Side-chain swaps in a nanobody against a phosphotransferase EIIB domain

A binder at this site must cover a helical surface where nonpolar side chains lie among acidic and polar ones, and any polar group it buries needs a partner to replace lost water. The target is the phosphotransferase system EIIB component type 2/3 domain-containing protein from Erysipelotrichaceae, and the binder is a 113-residue nanobody. All structures and binding effects are computed, not measured.

Target sequence: MKTIEIRFVCMGGVHATIFKEKLQSLMKDKERCIIKMCSPQDVIPCDLIVLLPMLAYRKKDLEKFVRKNEYIIPLDHYIYSSLQPDLFLSNLEILVDDILHSALT

Starting nanobody: EVQLVESGGGVVQPGGSLRLSCVASRIIVSENIMAWYRQTPGNQRDWLATIRTDGKTNYADSVKGRFTVSRDNAKNTVYLQMNSLRPEDTALYYCRDGRSPYWGQGTLVTVSS

Predicted starting complex, target first:
Amino acid sequence: MKTIEIRFVCMGGVHATIFKEKLQSLMKDKERCIIKMCSPQDVIPCDLIVLLPMLAYRKKDLEKFVRKNEYIIPLDHYIYSSLQPDLFLSNLEILVDDILHSALT
Amino acid sequence: EVQLVESGGGVVQPGGSLRLSCVASRIIVSENIMAWYRQTPGNQRDWLATIRTDGKTNYADSVKGRFTVSRDNAKNTVYLQMNSLRPEDTALYYCRDGRSPYWGQGTLVTVSS
Repeated sequence: MKTIEIRFVCMGGVHATIFKEKLQSLMKDKERCIIKMCSPQDVIPCDLIVLLPMLAYRKKDLEKFVRKNEYIIPLDHYIYSSLQPDLFLSNLEILVDDILHSALT
Repeated sequence: EVQLVESGGGVVQPGGSLRLSCVASRIIVSENIMAWYRQTPGNQRDWLATIRTDGKTNYADSVKGRFTVSRDNAKNTVYLQMNSLRPEDTALYYCRDGRSPYWGQGTLVTVSS
């Protein structure tokens, strides 16, 4: 069973931690997906990047860490500020399914 | 609230074709990730295909080469063209968008001789 490595790219702090933990708890297949917080300079190769709104300008320089540019997902300002990860969950799950079940090498 | 209405399901013989439609309201299909799933009784919903905001598509191995996802932005509609249908394609088919946590009612496709 393949584990999907998701990097939650942020500058840290309580708000980011709460959002990430709520998102992790809502994921349907928690055992297949691991979300780890990291700063932009600490990113390593992974399957998906969730990029906080204030870090959206870093998208281009982080593309080298994912297989396809569409696997970097800028988080909507309102969704993040309001701590409503359920409004983002569908986006994430569609991309996870895309990675897990497509004919990729 | 976002509404997705699936339609176009029906009964076809093996080898036949169907085109499913997903009409969206209160979202713009070209600005959201859209996907198709299917479900058989007693099983989880299986991902089939994704169409991304830039128009790029991806497919599950089981349907690649037989199914094509597309969209018509003027009609705010996503399509699933299903060709070379097989009995194992019998399922309830759903579309999904990247913003809604809920599933619609789906459209039933039955492939039988």

Residues are numbered sequentially along each chain, not by an antibody scheme. Every swap is made in the nanobody and compared with the working design, the best so far.

Design 1. Arg52Leu, Asn58Tyr and Tyr59Leu alter CDR2. Arg52 forms salt bridges with target Glu70 and Asp98, Asn58 hydrogen-bonds to target Asp98 and Ser102, and Tyr59 has no stable contact. Predicted affinity after these swaps is greatly reduced, and no reliable complex emerges. Lost pairing with the target's acids is a likely cause, although the swaps are not separated here.

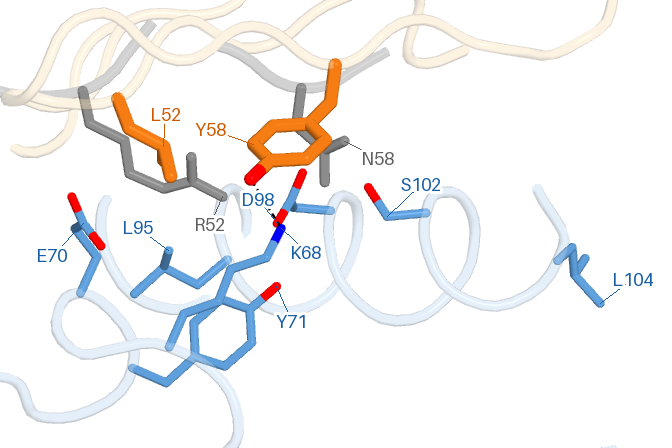
Asn58Tyr and Arg52Leu near target Glu70, Asp98 and Ser102, with old side chains gray, new ones orange and target residues blue. Each close-up shows one of several predicted models, with close polar atoms joined by dashes; the discussion ignores those that don't recur across predictions.

Design 2. Ile33Asp changes a CDR1 residue that rests against target Asn91, Ile94 and Leu95. Given this swap, the model expects sharply diminished binding and cannot place the nanobody with confidence. A carboxylate is probably costly to bury against these largely nonpolar helix residues.

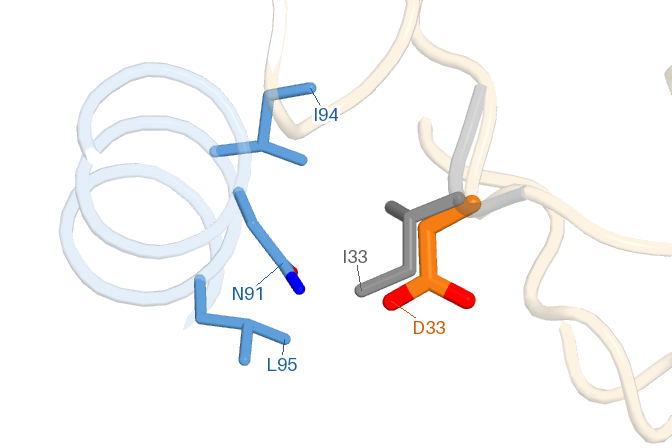
Ile33Asp with target Asn91, Ile94 and Leu95.

Design 3. Ile33Glu puts a longer acid in place of the same isoleucine, beside target Asn91, Ile94 and Leu95. The model estimates that binding falls steeply, again without a dependable pose. Extra reach does not help, suggesting that the position needs nonpolar contact.

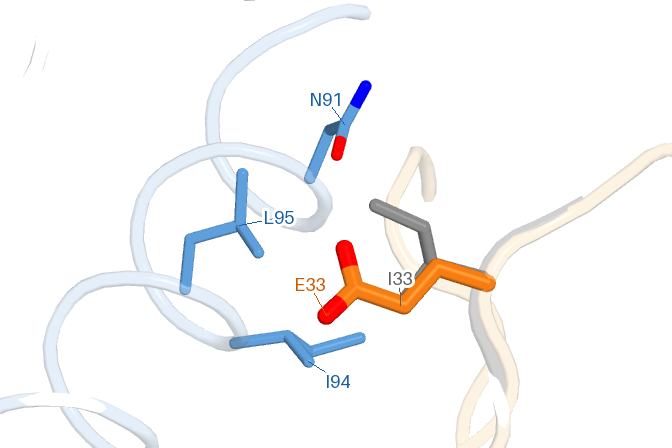
Ile33Glu with target Asn91, Ile94 and Leu95.

Design 4. Tyr59Leu alone replaces a CDR2 residue with no lasting target contact. The nanobody is predicted to bind much as before, and the swap is not kept. Leucine also stays clear of the target, which points to position 52, position 58 or both as the trouble in design 1.

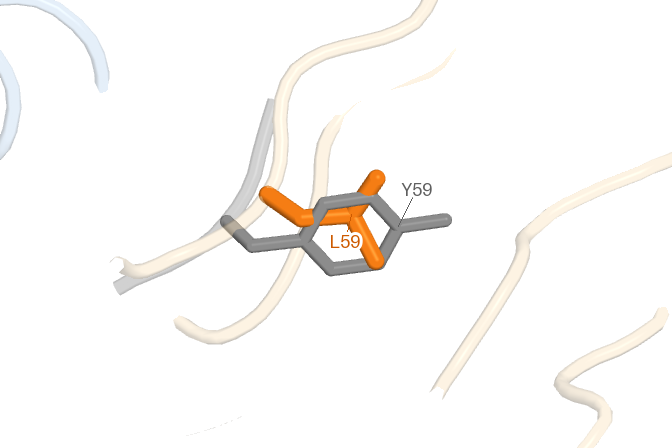
Tyr59Leu, with no target residue close enough to be drawn.

Design 5. Consider Ser100Thr in CDR3, where serine makes a backbone hydrogen bond to target Ser90. Predicted affinity is essentially neither raised nor lowered, so serine stays. Threonine keeps the bond, as expected of a main-chain contact. Further backbone hydrogen bonds, from nanobody Asp97 and Gly98 to target Ser90 and from nanobody Asn58 to target Asp98, bring no evident benefit.

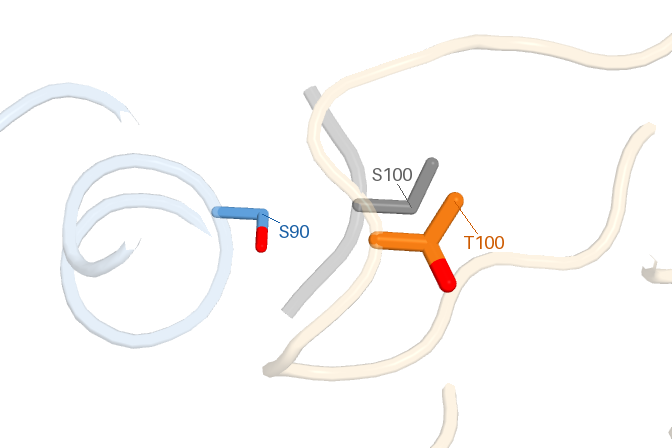
Ser100Thr with target Ser90.

Design 6. Lys56Tyr replaces a CDR2 lysine lying against target Glu70. Computed affinity after the swap is much reduced, and the docking becomes uncertain. A neutral, bulky ring presumably suits this acidic loop residue less well than a flexible cation does.

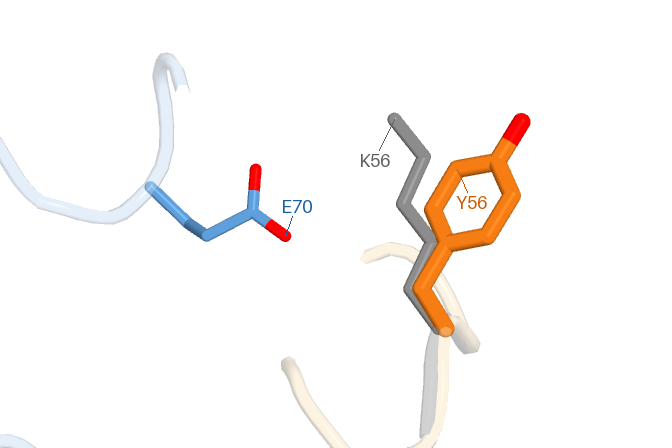
Lys56Tyr with target Glu70.

Design 7. Arg99Phe changes a CDR3 residue that only grazes target Leu87 and Ser90. Given this swap, the model expects improved binding, and this becomes the working design. Phenylalanine touches the same residues just as lightly, so the contacts do not explain the gain. An uncharged ring may simply be a better neighbor for leucine.

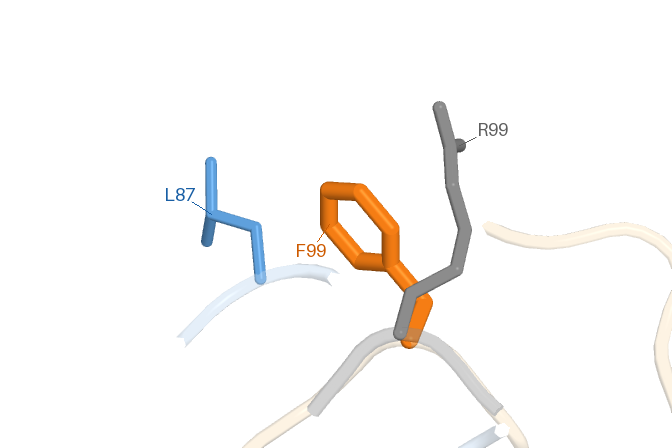
Arg99Phe with target Leu87.

Design 8. Asn58His replaces the CDR2 amide that lies against target Asp98 and hydrogen-bonds to it. The model estimates that binding is diminished, and the swap is dropped. The nanobody adopts a different pose, with His58 against target Ile94. The larger ring probably cannot reproduce asparagine's bonding geometry.

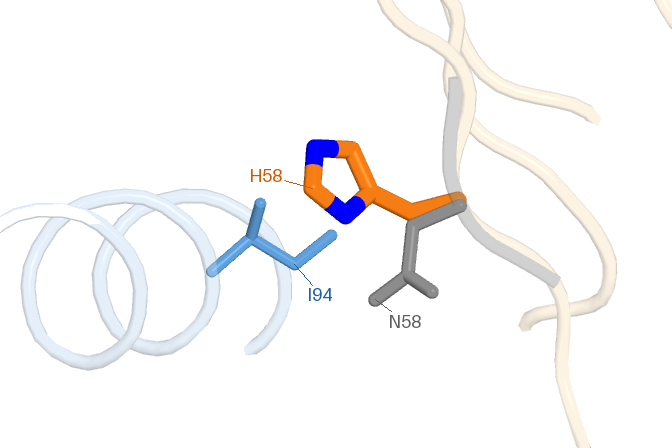
Arg52 aside, no other swap accompanies Asn58His, shown with target Ile94.

Design 9. Arg52Lys and Lys56Arg exchange the CDR2 cations. In the working design, Arg52 lies against target Glu70 and forms a salt bridge with target Asp98, while Lys56 only brushes Glu70. With this pair, the nanobody is predicted to bind more tightly, and both swaps are carried forward. Lys52 bridges both acids, while Arg56 packs against Glu70, forms a salt bridge with it and hydrogen-bonds to the backbone of target Lys68. Fuller charge pairing is the likely reason, though neither swap can be credited alone.

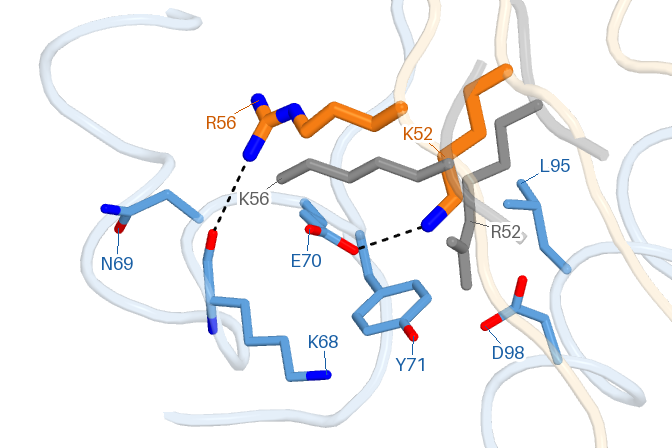
Arg52Lys and Lys56Arg with target Lys68, Glu70 and Asp98.

Design 10. Consider Lys52Leu, Asn58Leu and Gly98Glu together. Lys52 pairs with target Glu70 and Asp98, Asn58 hydrogen-bonds to target Asp98 and Ser102, and Gly98 in CDR3 bonds main chain to main chain with target Asn91. Predicted affinity is lowered drastically, with no convincing arrangement of the two proteins. The leucines cannot satisfy the acids, and glutamate may crowd a close backbone approach, so any of the swaps could contribute.

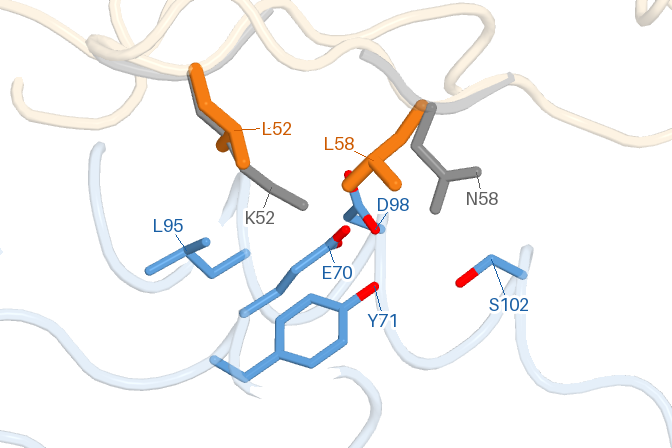
Asn58Leu and Lys52Leu near target Glu70, Asp98 and Ser102.

Design 11. Ser100Thr is now made in the current working design, where serine still has its backbone hydrogen bond to target Ser90. Modelled affinity after the swap is about unchanged, and it is not retained. The bond persists, nanobody Arg96 gains a hydrogen bond to target Ser90, and nanobody Phe99 reaches target Ile79. The added methyl group again seems to matter little.

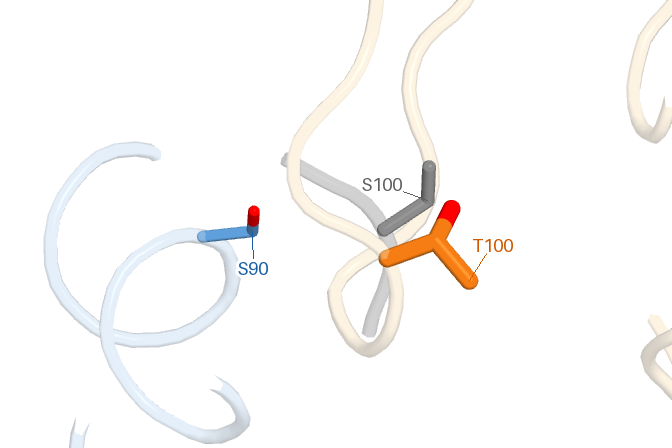
Ser100Thr with target Ser90.

Design 12. Arg96Tyr, Gly98Lys and Ser100Asp remodel CDR3. Arg96 lies against target Ser90 and Ile94 and forms a salt bridge with target Glu93, while Gly98 and Ser100 make backbone hydrogen bonds to target Asn91 and Ser90, respectively. Given these swaps, the model expects severely diminished binding and finds no trustworthy pose. Loss of the salt bridge and crowding at the former glycine are plausible causes, but individual effects are unresolved.

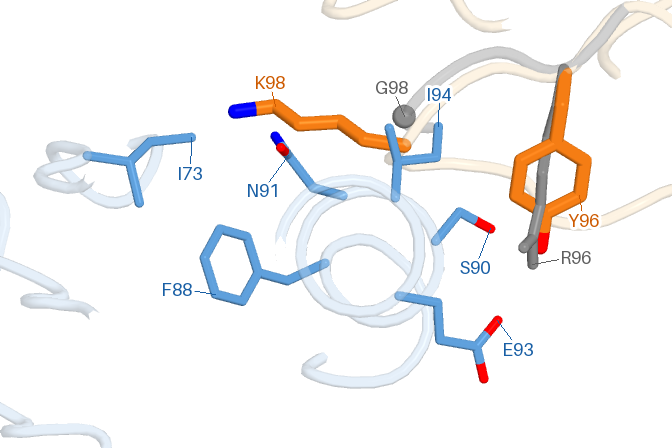
Gly98Lys and Arg96Tyr near target Ser90, Asn91, Glu93 and Ile94.

Design 13. Thr50Val is combined with Phe99Tyr. Thr50 in CDR2 hydrogen-bonds to target Asp98, and Phe99 lightly touches target Leu87 and Ser90. The model estimates that the pair weakens binding greatly, leaving the pose in doubt. Valine matches threonine's shape but lacks its hydroxyl, which may leave Asp98 short of a partner. This design alone cannot rule out the tyrosine as the cause.

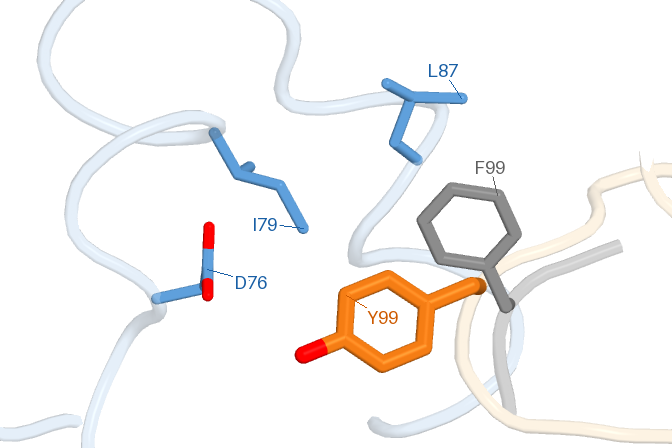
Phe99Tyr with target Asp76, Ile79 and Leu87.

Design 14. Glu31Leu, Thr53Pro and Phe99Tyr span all three CDRs. Glu31 and Thr53 have no persistent contact, and Phe99 skims target Leu87 and Ser90. With these swaps, the nanobody is predicted to bind more strongly, and all three enter the working design. Tyr99 settles against target Ile79 and Asn91, while Leu31 and Pro53 remain out of contact. Nanobody Arg96 gains a hydrogen bond to target Ser90, and nanobody Ile33 loses touch with target Asn91. Better ring packing may help, but the credit cannot be divided. Tyrosine is tolerated here, making Thr50Val the likelier liability in design 13.

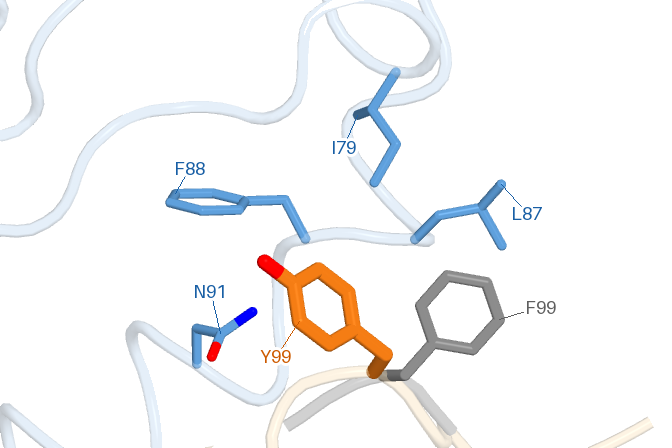
Phe99Tyr with target Ile79, Leu87, Phe88 and Asn91.

Design 15. Consider Asn58Asp with Tyr99Glu. Asn58 contacts and hydrogen-bonds to target Asp98 and Ser102, and Tyr99 rests on target Ile79 and Asn91. Predicted affinity is lowered by a wide margin, and the model settles on no credible complex. Aspartate would face a like charge at Asp98, and glutamate would replace a ring in largely nonpolar surroundings. Either could account for the loss.

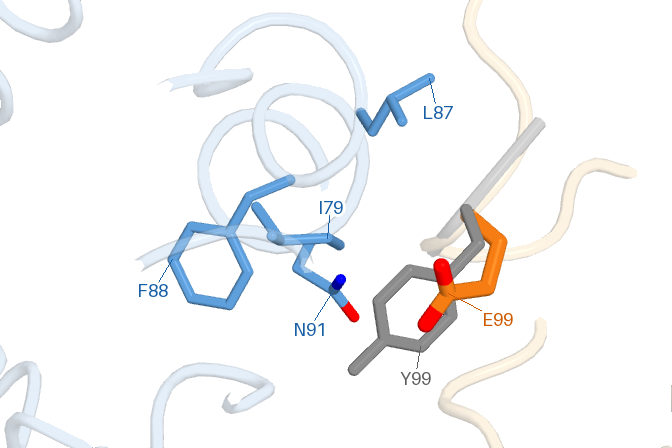
Tyr99Glu with target Ile79, Leu87, Phe88 and Asn91.

Design 16. Thr57Ile changes a CDR2 residue with no regular target contact. Predicted affinity after the swap is improved, and it is kept. Isoleucine also stays off the target, but nanobody Thr50 now meets target Ile94, nanobody Tyr59 forms a main-chain hydrogen bond with target Ala103, and framework Asp61 rests against that alanine. The effect appears indirect, perhaps a small adjustment in how this strand sits.

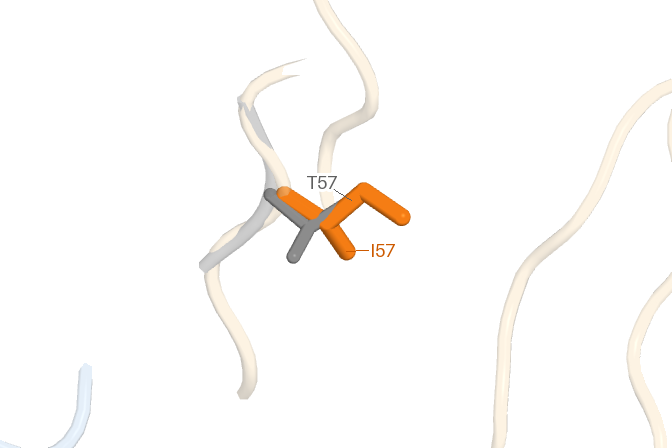
Thr57Ile, with no target residue close enough to be drawn.

Design 16 is the best overall, with a confidently modelled interface and far better predicted binding than the start. It carries Glu31Leu, Arg52Lys, Thr53Pro, Lys56Arg, Thr57Ile and Arg99Tyr.

Final nanobody: EVQLVESGGGVVQPGGSLRLSCVASRIIVSLNIMAWYRQTPGNQRDWLATIKPDGRINYADSVKGRFTVSRDNAKNTVYLQMNSLRPEDTALYYCRDGYSPYWGQGTLVTVSS

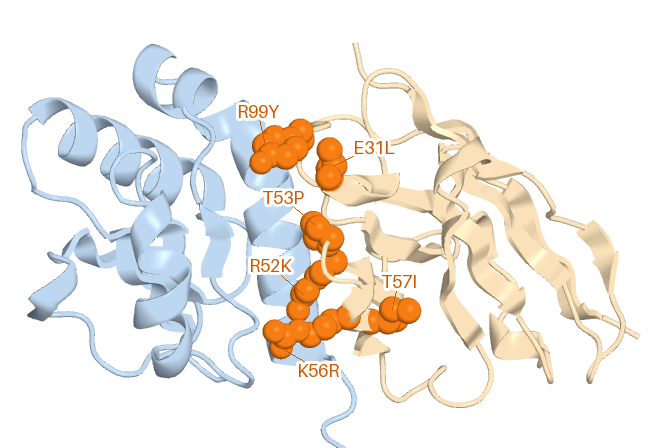
The whole final complex, with the target pale blue, the nanobody pale orange and side chains that differ from the start as orange spheres.

The predictions favor a nonpolar center bordered by partners for the target's acids. Nanobody Ile33 covers target Ile94 and Leu95, with Ala35 also against Ile94. Framework Tyr37 hydrogen-bonds to target Asp97, and Trp47 lies across target Asp97, Asp98, His101 and Ser102, although these framework and Ala35 contacts are not tested by swaps. Target Glu70 and Asp98 are best served by the cations Lys52 and Arg56 and the small hydrogen-bond donors Thr50 and Asn58.

In CDR3, the favored design keeps Arg96 opposite target Glu93, glycine at 98 against target Asn91, and an aromatic ring at 99 near target Ile79. Position 100 accepts serine or threonine, and isoleucine at 57 appears to help without touching the target. The predictions argue against acids at 33, tyrosine at 56 and histidine at 58. Less directly, from combined swaps, they also discourage nonpolar replacements at 50, 52 and 58, acids at 58 and 99, loss of Arg96 and long charged side chains at 98.